# HPr minibinder: mutations at the H15 site

H15 is the most distinctive residue of this site: it is the histidine that carries the phosphoryl group when HPr does its job in bacterial sugar uptake. The target is the phosphocarrier protein HPr from Bacillota, and the binder is a minibinder of 93 residues. Around H15 the target offers small residues (A16, A19, G20), greasy ones (M21, V23, I47, F48, M51) and positive charges (R17, K24, R46).

Target sequence: MIQFTYTIQDPQGIHARPAGMLVKEAAKFQSKCSVAGNGKTGDLKRIFSLMGMGIKAGMELTVSVEGPDEKEAAAALEAFLKANL

Starting binder sequence: SSKSIEMAIVLAFLIASSADPEEKAEELFEEAKDMGLDLEGVLQLMRDGHRIFKRAIRRKAVGPEERRRYRRYARKQEAAIRRMERLVRRDQQ

Predicted complex (target, then binder):
């Protein structure tokens, strides 16, 4: 299992376009990809789960990745967050 | 509401970018059920996203290759909507 944190920089938080792109990115990998933030937990592969967390600018996320491709998945998700959120 | 429009747009995007739109519809259905969401509401969001997508591409001046791609995306959305309609109807039984 690999965990990392990231603080959302986008002033609109996790909104529709980056949310859809993030879910699509996570879906590329076999590893389980979960997220904690805003006092909630969610699944980065499930759009209703992610959008339902209500993540806003300045909130810190903890991303947990566990599975056969966890190193690749964690790297890709962290890069996505840094580049897009 | 702007949040409903936002969700409609993201659903249209996810479906259009999927390899198997009917499988995507089944995934969205199961997720919505697991979360206790209004299934008819989810279906309406999918219809709204499809309508928004079609309206946006109709206004574009595009070549034949891009037009074919947009038609393919629209067909995927139609297939996903039809699958969701059947799933929601079956669930009401």
């Amino acid at each position: 299992m690999i965990q990392f944190t990231y603080t959302i920089q986008d002033p609109q938080g996790i909104h529709a376009r980056p949310a859809g792109m993030l879910v699509k990115e996570a879906a590329k990998f076999q590893s389980k990809c979960s997220v904690a933030g805003n006092g909630k937990t969610g699944d980065l592969k499930r759009i209703f789960s992610l959008m339902g967390m209500g993540i806003k600018a300045g909130m810190e996320l903890t991303v947990s990745v566990e599975g056969p491709d966890e190193k690749e998945a964690a790297a890709a998700l962290e890069a996505f967050l840094k580049a897009n959120l | 509401s702007s949040k409903s429009i936002e969700m409609a747009i993201v659903l249209a995007f996810l479906i259009a970018s999927s390899a198997d739109p009917e499988e995507k519809a089944e995934e969205l259905f199961e997720e919505a059920k697991d979360m206790g969401l209004d299934l008819e509401g989810v279906l309406q969001l999918m219809r709204d996203g499809h309508r928004i997508f079609k309206r946006a591409i109709r206004r574009k001046a595009v070549g034949p290759e891009e037009r074919r791609r947009y038609r393919r995306y629209a067909r995927k959305q139609e297939a996903a909507i039809r699958r969701m309609e059947r799933l929601v109807r079956r669930d009401q039984q």

In the starting model, the binder's helix 1 lies along the H15 side of the site, with V10, F13 and L14 among its nonpolar contacts. Helix 2 covers the R46 and F48 end, where E31 and D34 supply negative charge. Every structure and every outcome here is computed, not measured: binding is judged from modelled complexes and how good their interfaces look. Each candidate carries its mutations on the parent sequence, which is the best design so far.

1. Mutant V10I, L11F, L28G, E31R: predicted target binding is greatly diminished, and the parent sequence stays. In the parent, the binder's V10 rests against the target's A16 and I47, while L11 and L28 both meet F48. E31 lies along R46 and F48 and hydrogen-bonds to the backbone of I47, F48 and S49. The candidate gives no trustworthy docked position, so its new contacts cannot be read. E31R probably contributes, since it sets a positive charge beside the target's R46, but the four mutations are not separated.

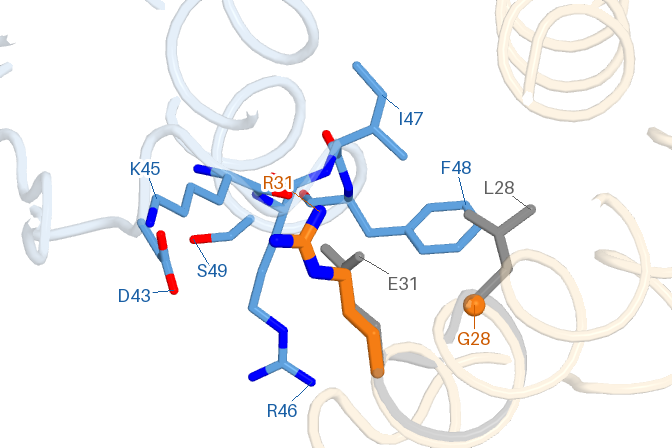
Binder mutations E31R and L28G, old side chains in gray and new ones in orange, placed on the parent's pose beside the target's R46, I47 and F48 in blue. These views use one predicted model apiece and draw its polar contacts as dashes; the text follows the consensus of the predictions, so the two can differ.

2. The K3Q, E6K, A32K, M35F form of the binder is predicted to grip the target far less tightly, so the parent sequence is unchanged. The binder's E6 starts out against the target's H15 and A16, with a hydrogen bond to the backbone of A16. M35 covers F48 and S49, A32 only grazes F48, and K3 sits near the like-charged K56. Again the model finds no dependable placement. K3Q removes a like charge, which should help if anything, so the trouble more likely lies among the other three.

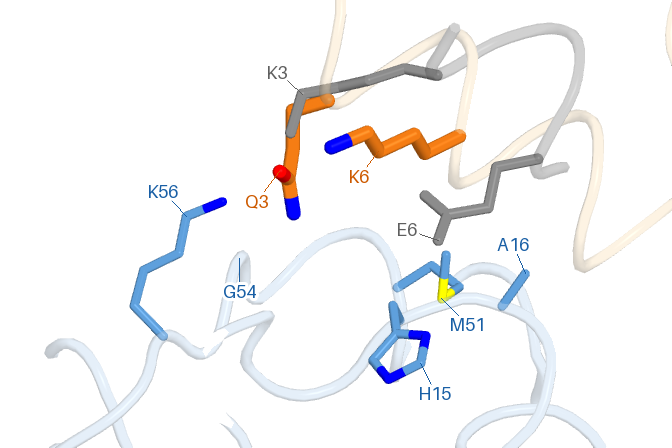
Binder mutations E6K and K3Q, placed on the parent's pose near the target's H15, A16 and K56.

3. Variant V10A, F13W, S17L, M35A: predicted target affinity versus the parent sequence is higher, and this candidate becomes the new parent. The binder's A10 still touches the target's A16 and I47 despite its smaller size. W13 now lies against R17, where F13 had met G20, M21 and K24. L17 reaches M21 as well as K24, and A35 gives up the contacts M35 had with F48 and S49. Nearby, L11 gains I47, while L14 gains V23 and loses G20. The extra nonpolar surface of L17 may help, though no single mutation can be credited.

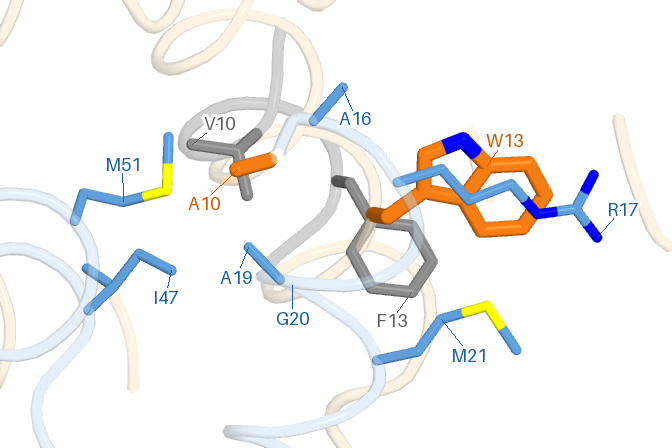
Binder mutations V10A and F13W beside the target's A16, R17, I47 and M51.

4. With A10V, L11M, L14V and L28I applied, binding to the target is presumably reduced, and the parent sequence is kept. The binder's V10 trades the target's I47 for A19 and M51 while holding A16. M11 keeps I47 and F48, and I28 keeps F48. V14 still meets V23 and I47 but loses K24, and E6 picks up M51. Most of the interface survives, so these contacts do not clearly explain the drop.

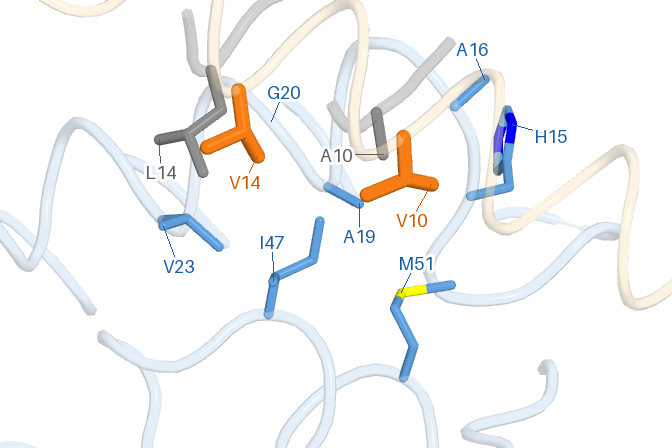
Binder mutations A10V and L14V beside the target's A16, A19, V23, I47 and M51.

5. Helix 1, its trailing loop and helix 2: E6V, I9L, S18A and E31T in the binder are predicted to weaken binding to the target severely. The parent sequence remains. V6 and L9 make only light contact with the target's A16, where E6 and I9 had sat firmly, and A18 loses a marginal touch on K24. T31 still meets R46 and F48 and hydrogen-bonds to R46, but the bonds E31 made to the backbone of I47 and F48 are gone. Swapping a charged side chain for a nonpolar one at position 6 is a plausible part of the loss.

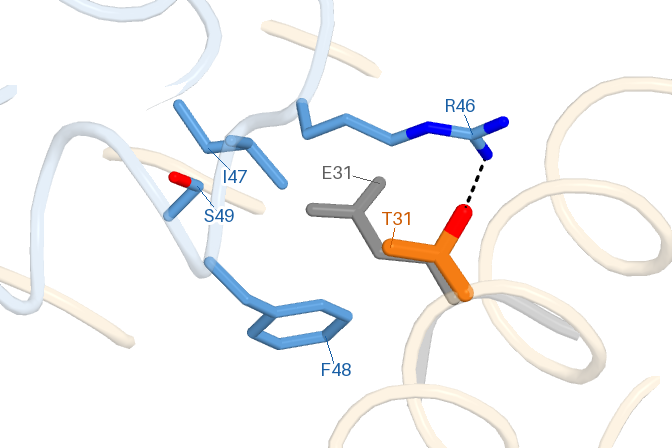
Binder mutation E31T beside the target's R46, I47, F48 and S49.

6. In silico, E6D, L17I, S18K and A32S together should lower affinity for the target by a large margin, and the parent sequence stands. In the parent, the binder's E6 touches the target's A16, and L17 covers M21 and K24. S18 and A32 make only slight contact, with K24 and F48 respectively. The candidate cannot be docked with any certainty. S18K would bring a positive charge towards the target's K24, a possible but unproven factor.

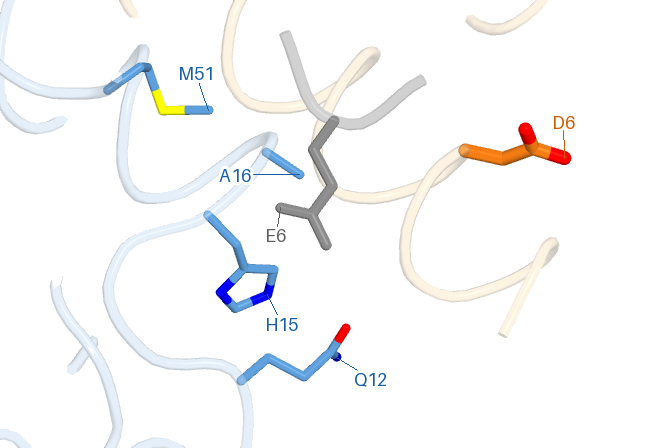
Binder mutation E6D, placed on the parent's pose near the target's H15, A16 and M51.

7. Mutant E6D, L11I, L17G, E31F: target binding is, by prediction, strongly diminished. Nothing is carried forward. The parent's L11 rests on the target's I47 and F48, L17 on M21 and K24, and E31 on R46 and F48 with hydrogen bonds to the backbone of I47 and F48. With no reliable pose, the fate of these contacts is unknown. L17G strips away a whole nonpolar side chain, which probably costs something, but its share cannot be isolated.

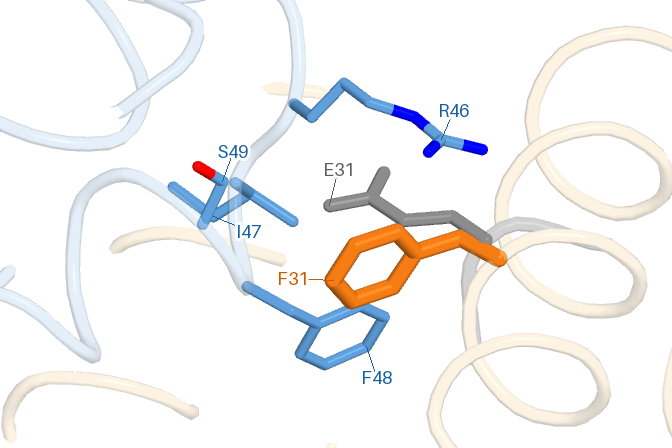
Binder mutation E31F, placed on the parent's pose near the target's R46, I47 and F48.

8. The E6Q, E31Q form of the binder is predicted to grip the target about as tightly as before, and the parent sequence is retained. Q6 rests only lightly on the target's H15, A16 and M51. Q31 keeps its place against R46 and F48 but loses the hydrogen bonds to the backbone of I47 and F48. Glutamine is nearly the same size as glutamate and still polar, which may be why the pair is tolerated without the two negative charges.

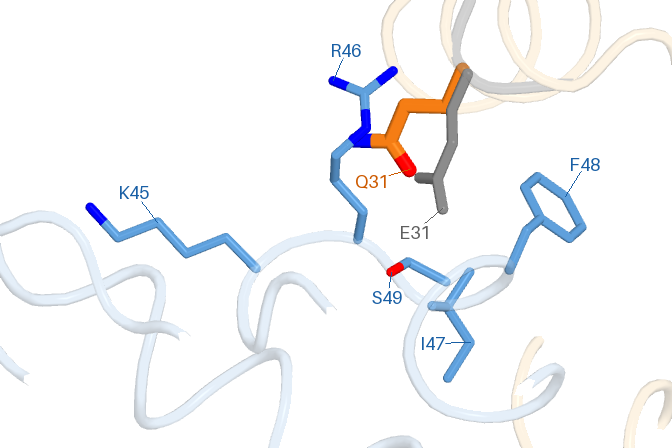
Binder mutation E31Q beside the target's R46, I47 and F48.

9. Variant E6Y, L14W: predicted target affinity versus the parent sequence is much lower, so the parent does not change. On paper the contacts look generous. The binder's Y6 touches the target's H15, A16 and M51 and hydrogen-bonds to the backbone of I14. W14 meets G20, V23 and I47, giving up K24, and the binder's L45 gains F48. Only A10 loses ground, at I47. The contact list does not account for the fall; the bulk of the two new aromatic rings may strain the fit.

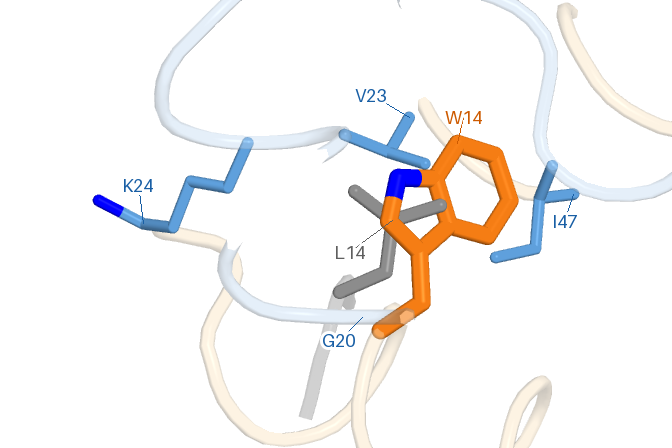
Binder mutation L14W beside the target's G20, V23, K24 and I47.

10. With I5R and I9L applied, binding to the target is presumably enhanced, and this candidate becomes the parent sequence. Neither mutation adds a contact of its own: the binder's R5, like I5, makes no lasting contact, and L9 keeps the target's A16. The changes appear around them. E6 now hydrogen-bonds to the backbone of A16, W13 reaches A16, and L14 exchanges K24 for G20. The new hydrogen bond may help, but which mutation matters is not resolved.

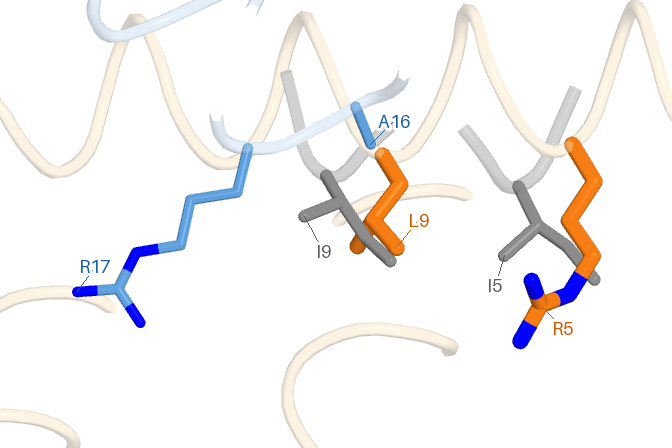
Binder mutations I9L and I5R near the target's A16 and R17.

11. Three helices of the binder: M7L, W13Y, K24A and Y70L are predicted to leave binding to the target about as it is. The parent sequence is kept. L7 holds the target's F48 and M51 just as M7 did, and Y13 stays against A16 and R17. The binder's own K24 has no lasting contact before or after, and L70 loses only a faint touch on R17. Y13 probably serves because it is still a large aromatic residue.

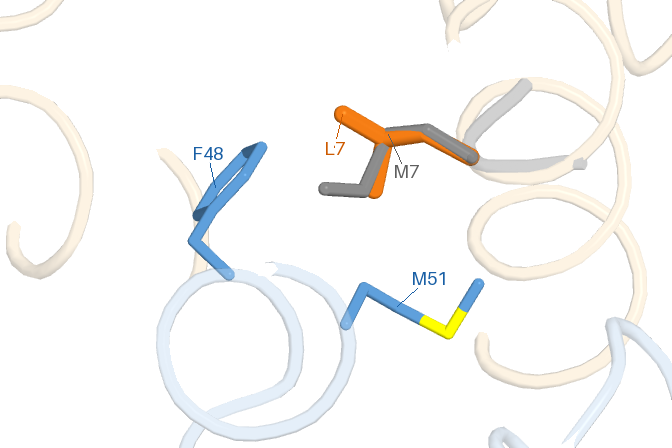
Binder mutation M7L beside the target's F48 and M51.

12. In silico, E6N with L11P should not noticeably alter affinity for the target, and the parent sequence stays in place. The binder's N6 keeps the target's H15 and the hydrogen bond to the backbone of A16, though it no longer rests on A16 or M51. P11 still meets I47 and F48. M7 loses F48 and L9 loses A16, while E31 gains a hydrogen bond to the backbone of S49. Proline usually disturbs a helix, so its apparent tolerance here is surprising and the contacts do not explain it.

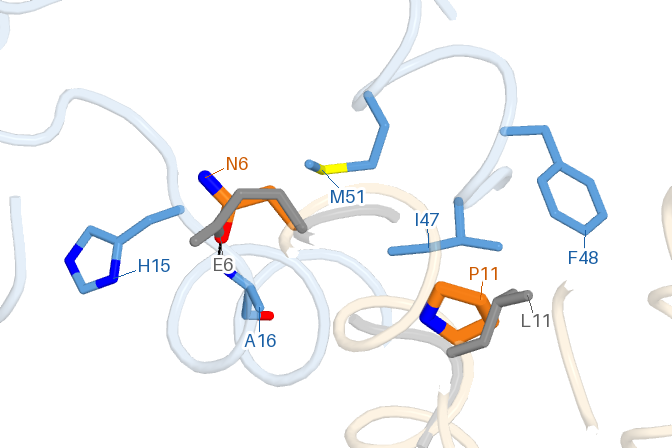
Binder mutations E6N and L11P near the target's H15, A16, I47 and F48.

13. Mutant E6I, L17Q: predicted target binding is heavily diminished, and the parent sequence holds. The binder's I6 only skims the target's A16 and M51, losing H15 and the hydrogen bond to the backbone of A16. Q17 hydrogen-bonds to the backbone of M21, and its own backbone bonds to K24, yet L9 lets go of A16. Isoleucine's side chain cannot hydrogen-bond, which likely explains part of the loss.

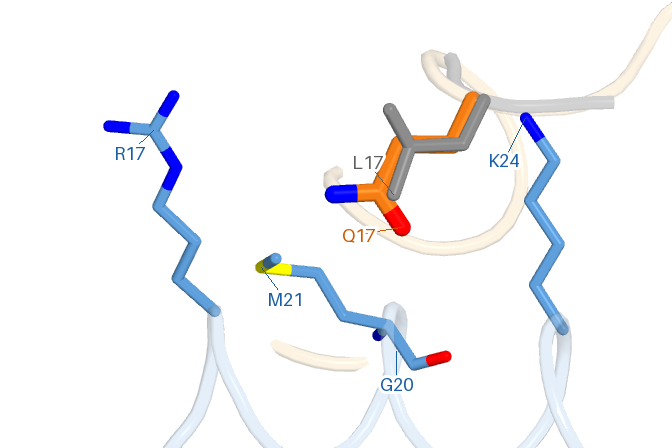
Binder mutation L17Q beside the target's R17, M21 and K24.

14. The L11Q, E31R, D34N, Y70K form of the binder is predicted to grip the target far less tightly; the parent sequence is not replaced. In the parent, the binder's L11 covers the target's I47 and F48, E31 lies on R46 and F48, and D34 forms a salt bridge with R46. Y70 merely brushes R17. The model commits to no binding pose for the candidate. E31R and D34N together remove both negative charges facing R46, a likely handicap.

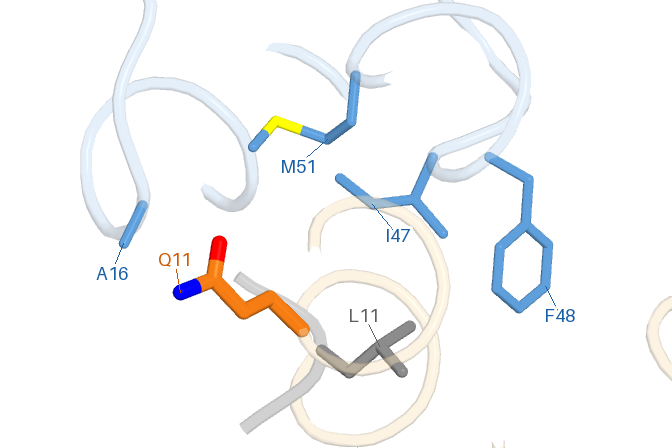
Binder mutation L11Q, placed on the parent's pose near the target's A16, I47, F48 and M51.

15. Variant E6I, D34V: predicted target affinity versus the parent sequence is lower, and the parent remains. As in candidate 13, the binder's I6 keeps only light contact with the target's A16 and M51 and loses the bond to the backbone of A16. V34 scarcely meets R46, where D34 had a salt bridge. An uncharged valine cannot replace that bridge, which probably contributes, although the two mutations are not tested apart.

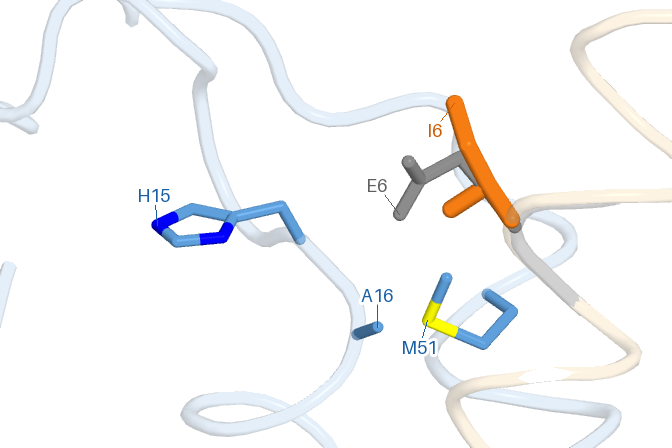
Binder mutation E6I near the target's H15, A16 and M51.

16. With L14M and L28N applied, binding to the target is presumably much reduced, so neither mutation is kept. The binder's M14 holds the target's V23 and I47 but loses G20. N28 makes the same faint contact with I47 and F48 as L28 did, and E31 even gains a hydrogen bond to the backbone of S49. Changes this small do not explain so large a drop.

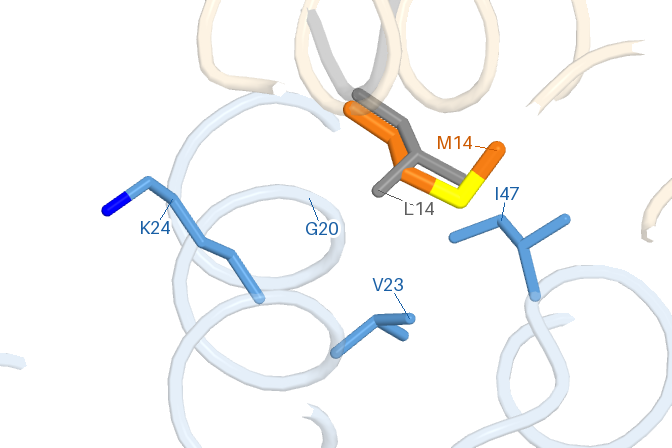
Binder mutation L14M beside the target's G20, V23 and I47.

17. Helices 1, 2 and 4: L11A, L14M, E31D and Y70Q in the binder are predicted to weaken binding to the target severely, and the parent sequence persists. A11 hardly reaches the target's I47 and F48, and M14 again loses G20. D31 forms a salt bridge with R46 but leaves F48, while D34 loses its own bridge to R46. L17 also loses K24, and L45 gains F48. Alanine offers much less nonpolar surface than leucine, a probable part of the cost.

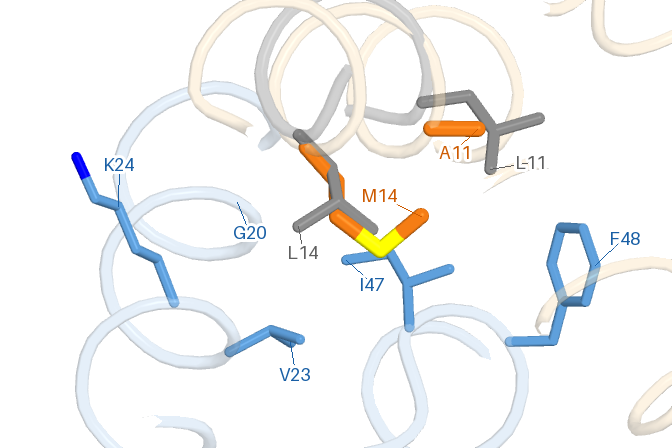
Binder mutations L14M and L11A near the target's G20, V23, I47 and F48.

18. In silico, E6L, A10M, L17E and Y70L together should lower affinity for the target sharply, and the parent sequence is unchanged. The binder's L6 keeps the target's H15 and A16 but not the hydrogen bond to the backbone of A16. M10 gains A19 and loses I47. E17 leaves M21 and forms a salt bridge with the target's R17, while its backbone bonds to K24. Elsewhere M7 loses F48 and L9 loses A16. The new salt bridge evidently does not compensate in the model, perhaps because nonpolar cover over M21 is gone.

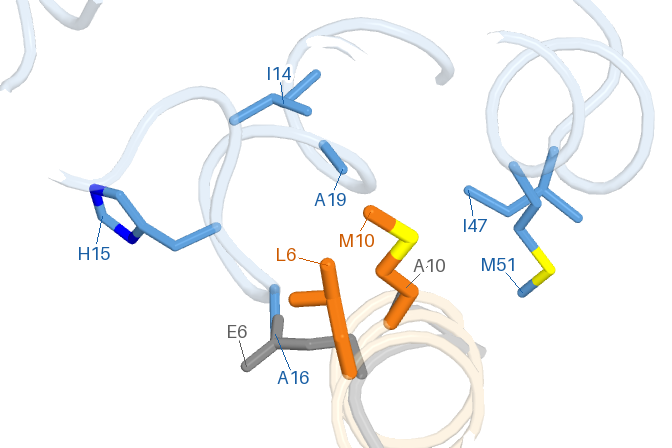
Binder mutations A10M and E6L near the target's H15, A16, A19 and M51.

The best design overall is the parent established by candidate 10. It differs from the starting binder by I5R, I9L, V10A, F13W, S17L and M35A, and its predicted binding is far better than the start's.

Final binder sequence: SSKSREMALALAWLIALSADPEEKAEELFEEAKDAGLDLEGVLQLMRDGHRIFKRAIRRKAVGPEERRRYRRYARKQEAAIRRMERLVRRDQQ

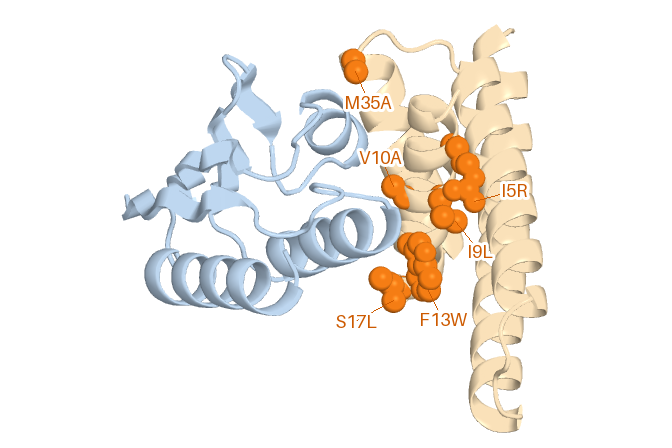
The whole final complex, with the target in pale blue, the binder in pale orange and the side chains that differ from the start as orange spheres.

What this target wants, as far as the predictions go, is a helix with a closely fitted nonpolar face and polar ends. Beside the target's H15 and A16, binder position 6 favors a polar side chain: glutamate serves best, glutamine and asparagine appear in candidates that hold level, and valine, isoleucine and leucine appear only in losing ones. Lysine, aspartate and tyrosine fare badly there too, always in company with other mutations.

Along the middle of helix 1, the predictions favor alanine at 10, with valine, isoleucine and methionine all in weaker candidates, and leucine at 11, 14 and 17. At 11, proline is the odd exception, level with the parent when paired with E6N. At 14, valine, methionine and tryptophan all accompany losses, so neither trimming nor enlarging that leucine looks promising. At 17, leucine over M21 and K24 outdoes the polar and smaller choices tried. Position 13 suits a large aromatic near A16 and R17, position 7 takes methionine or leucine against F48 and M51, and position 9 needs a nonpolar residue on A16.

At the other end, R46 calls for negative charge. Aspartate at 34 is favored, since both replacements come with losses. Glutamate at 31 is favored too, with glutamine acceptable; arginine, threonine, phenylalanine and aspartate all sit in losing candidates. L37 and V42 also cover F48 but are never varied, so their importance is untested.

The things to avoid are positive charge facing R46, nonpolar side chains at position 6, and extra bulk at position 10. A longer contact list is no guarantee either, as candidate 9 shows. Most mutations here are tested in groups, so these are leanings for the next design, not settled rules.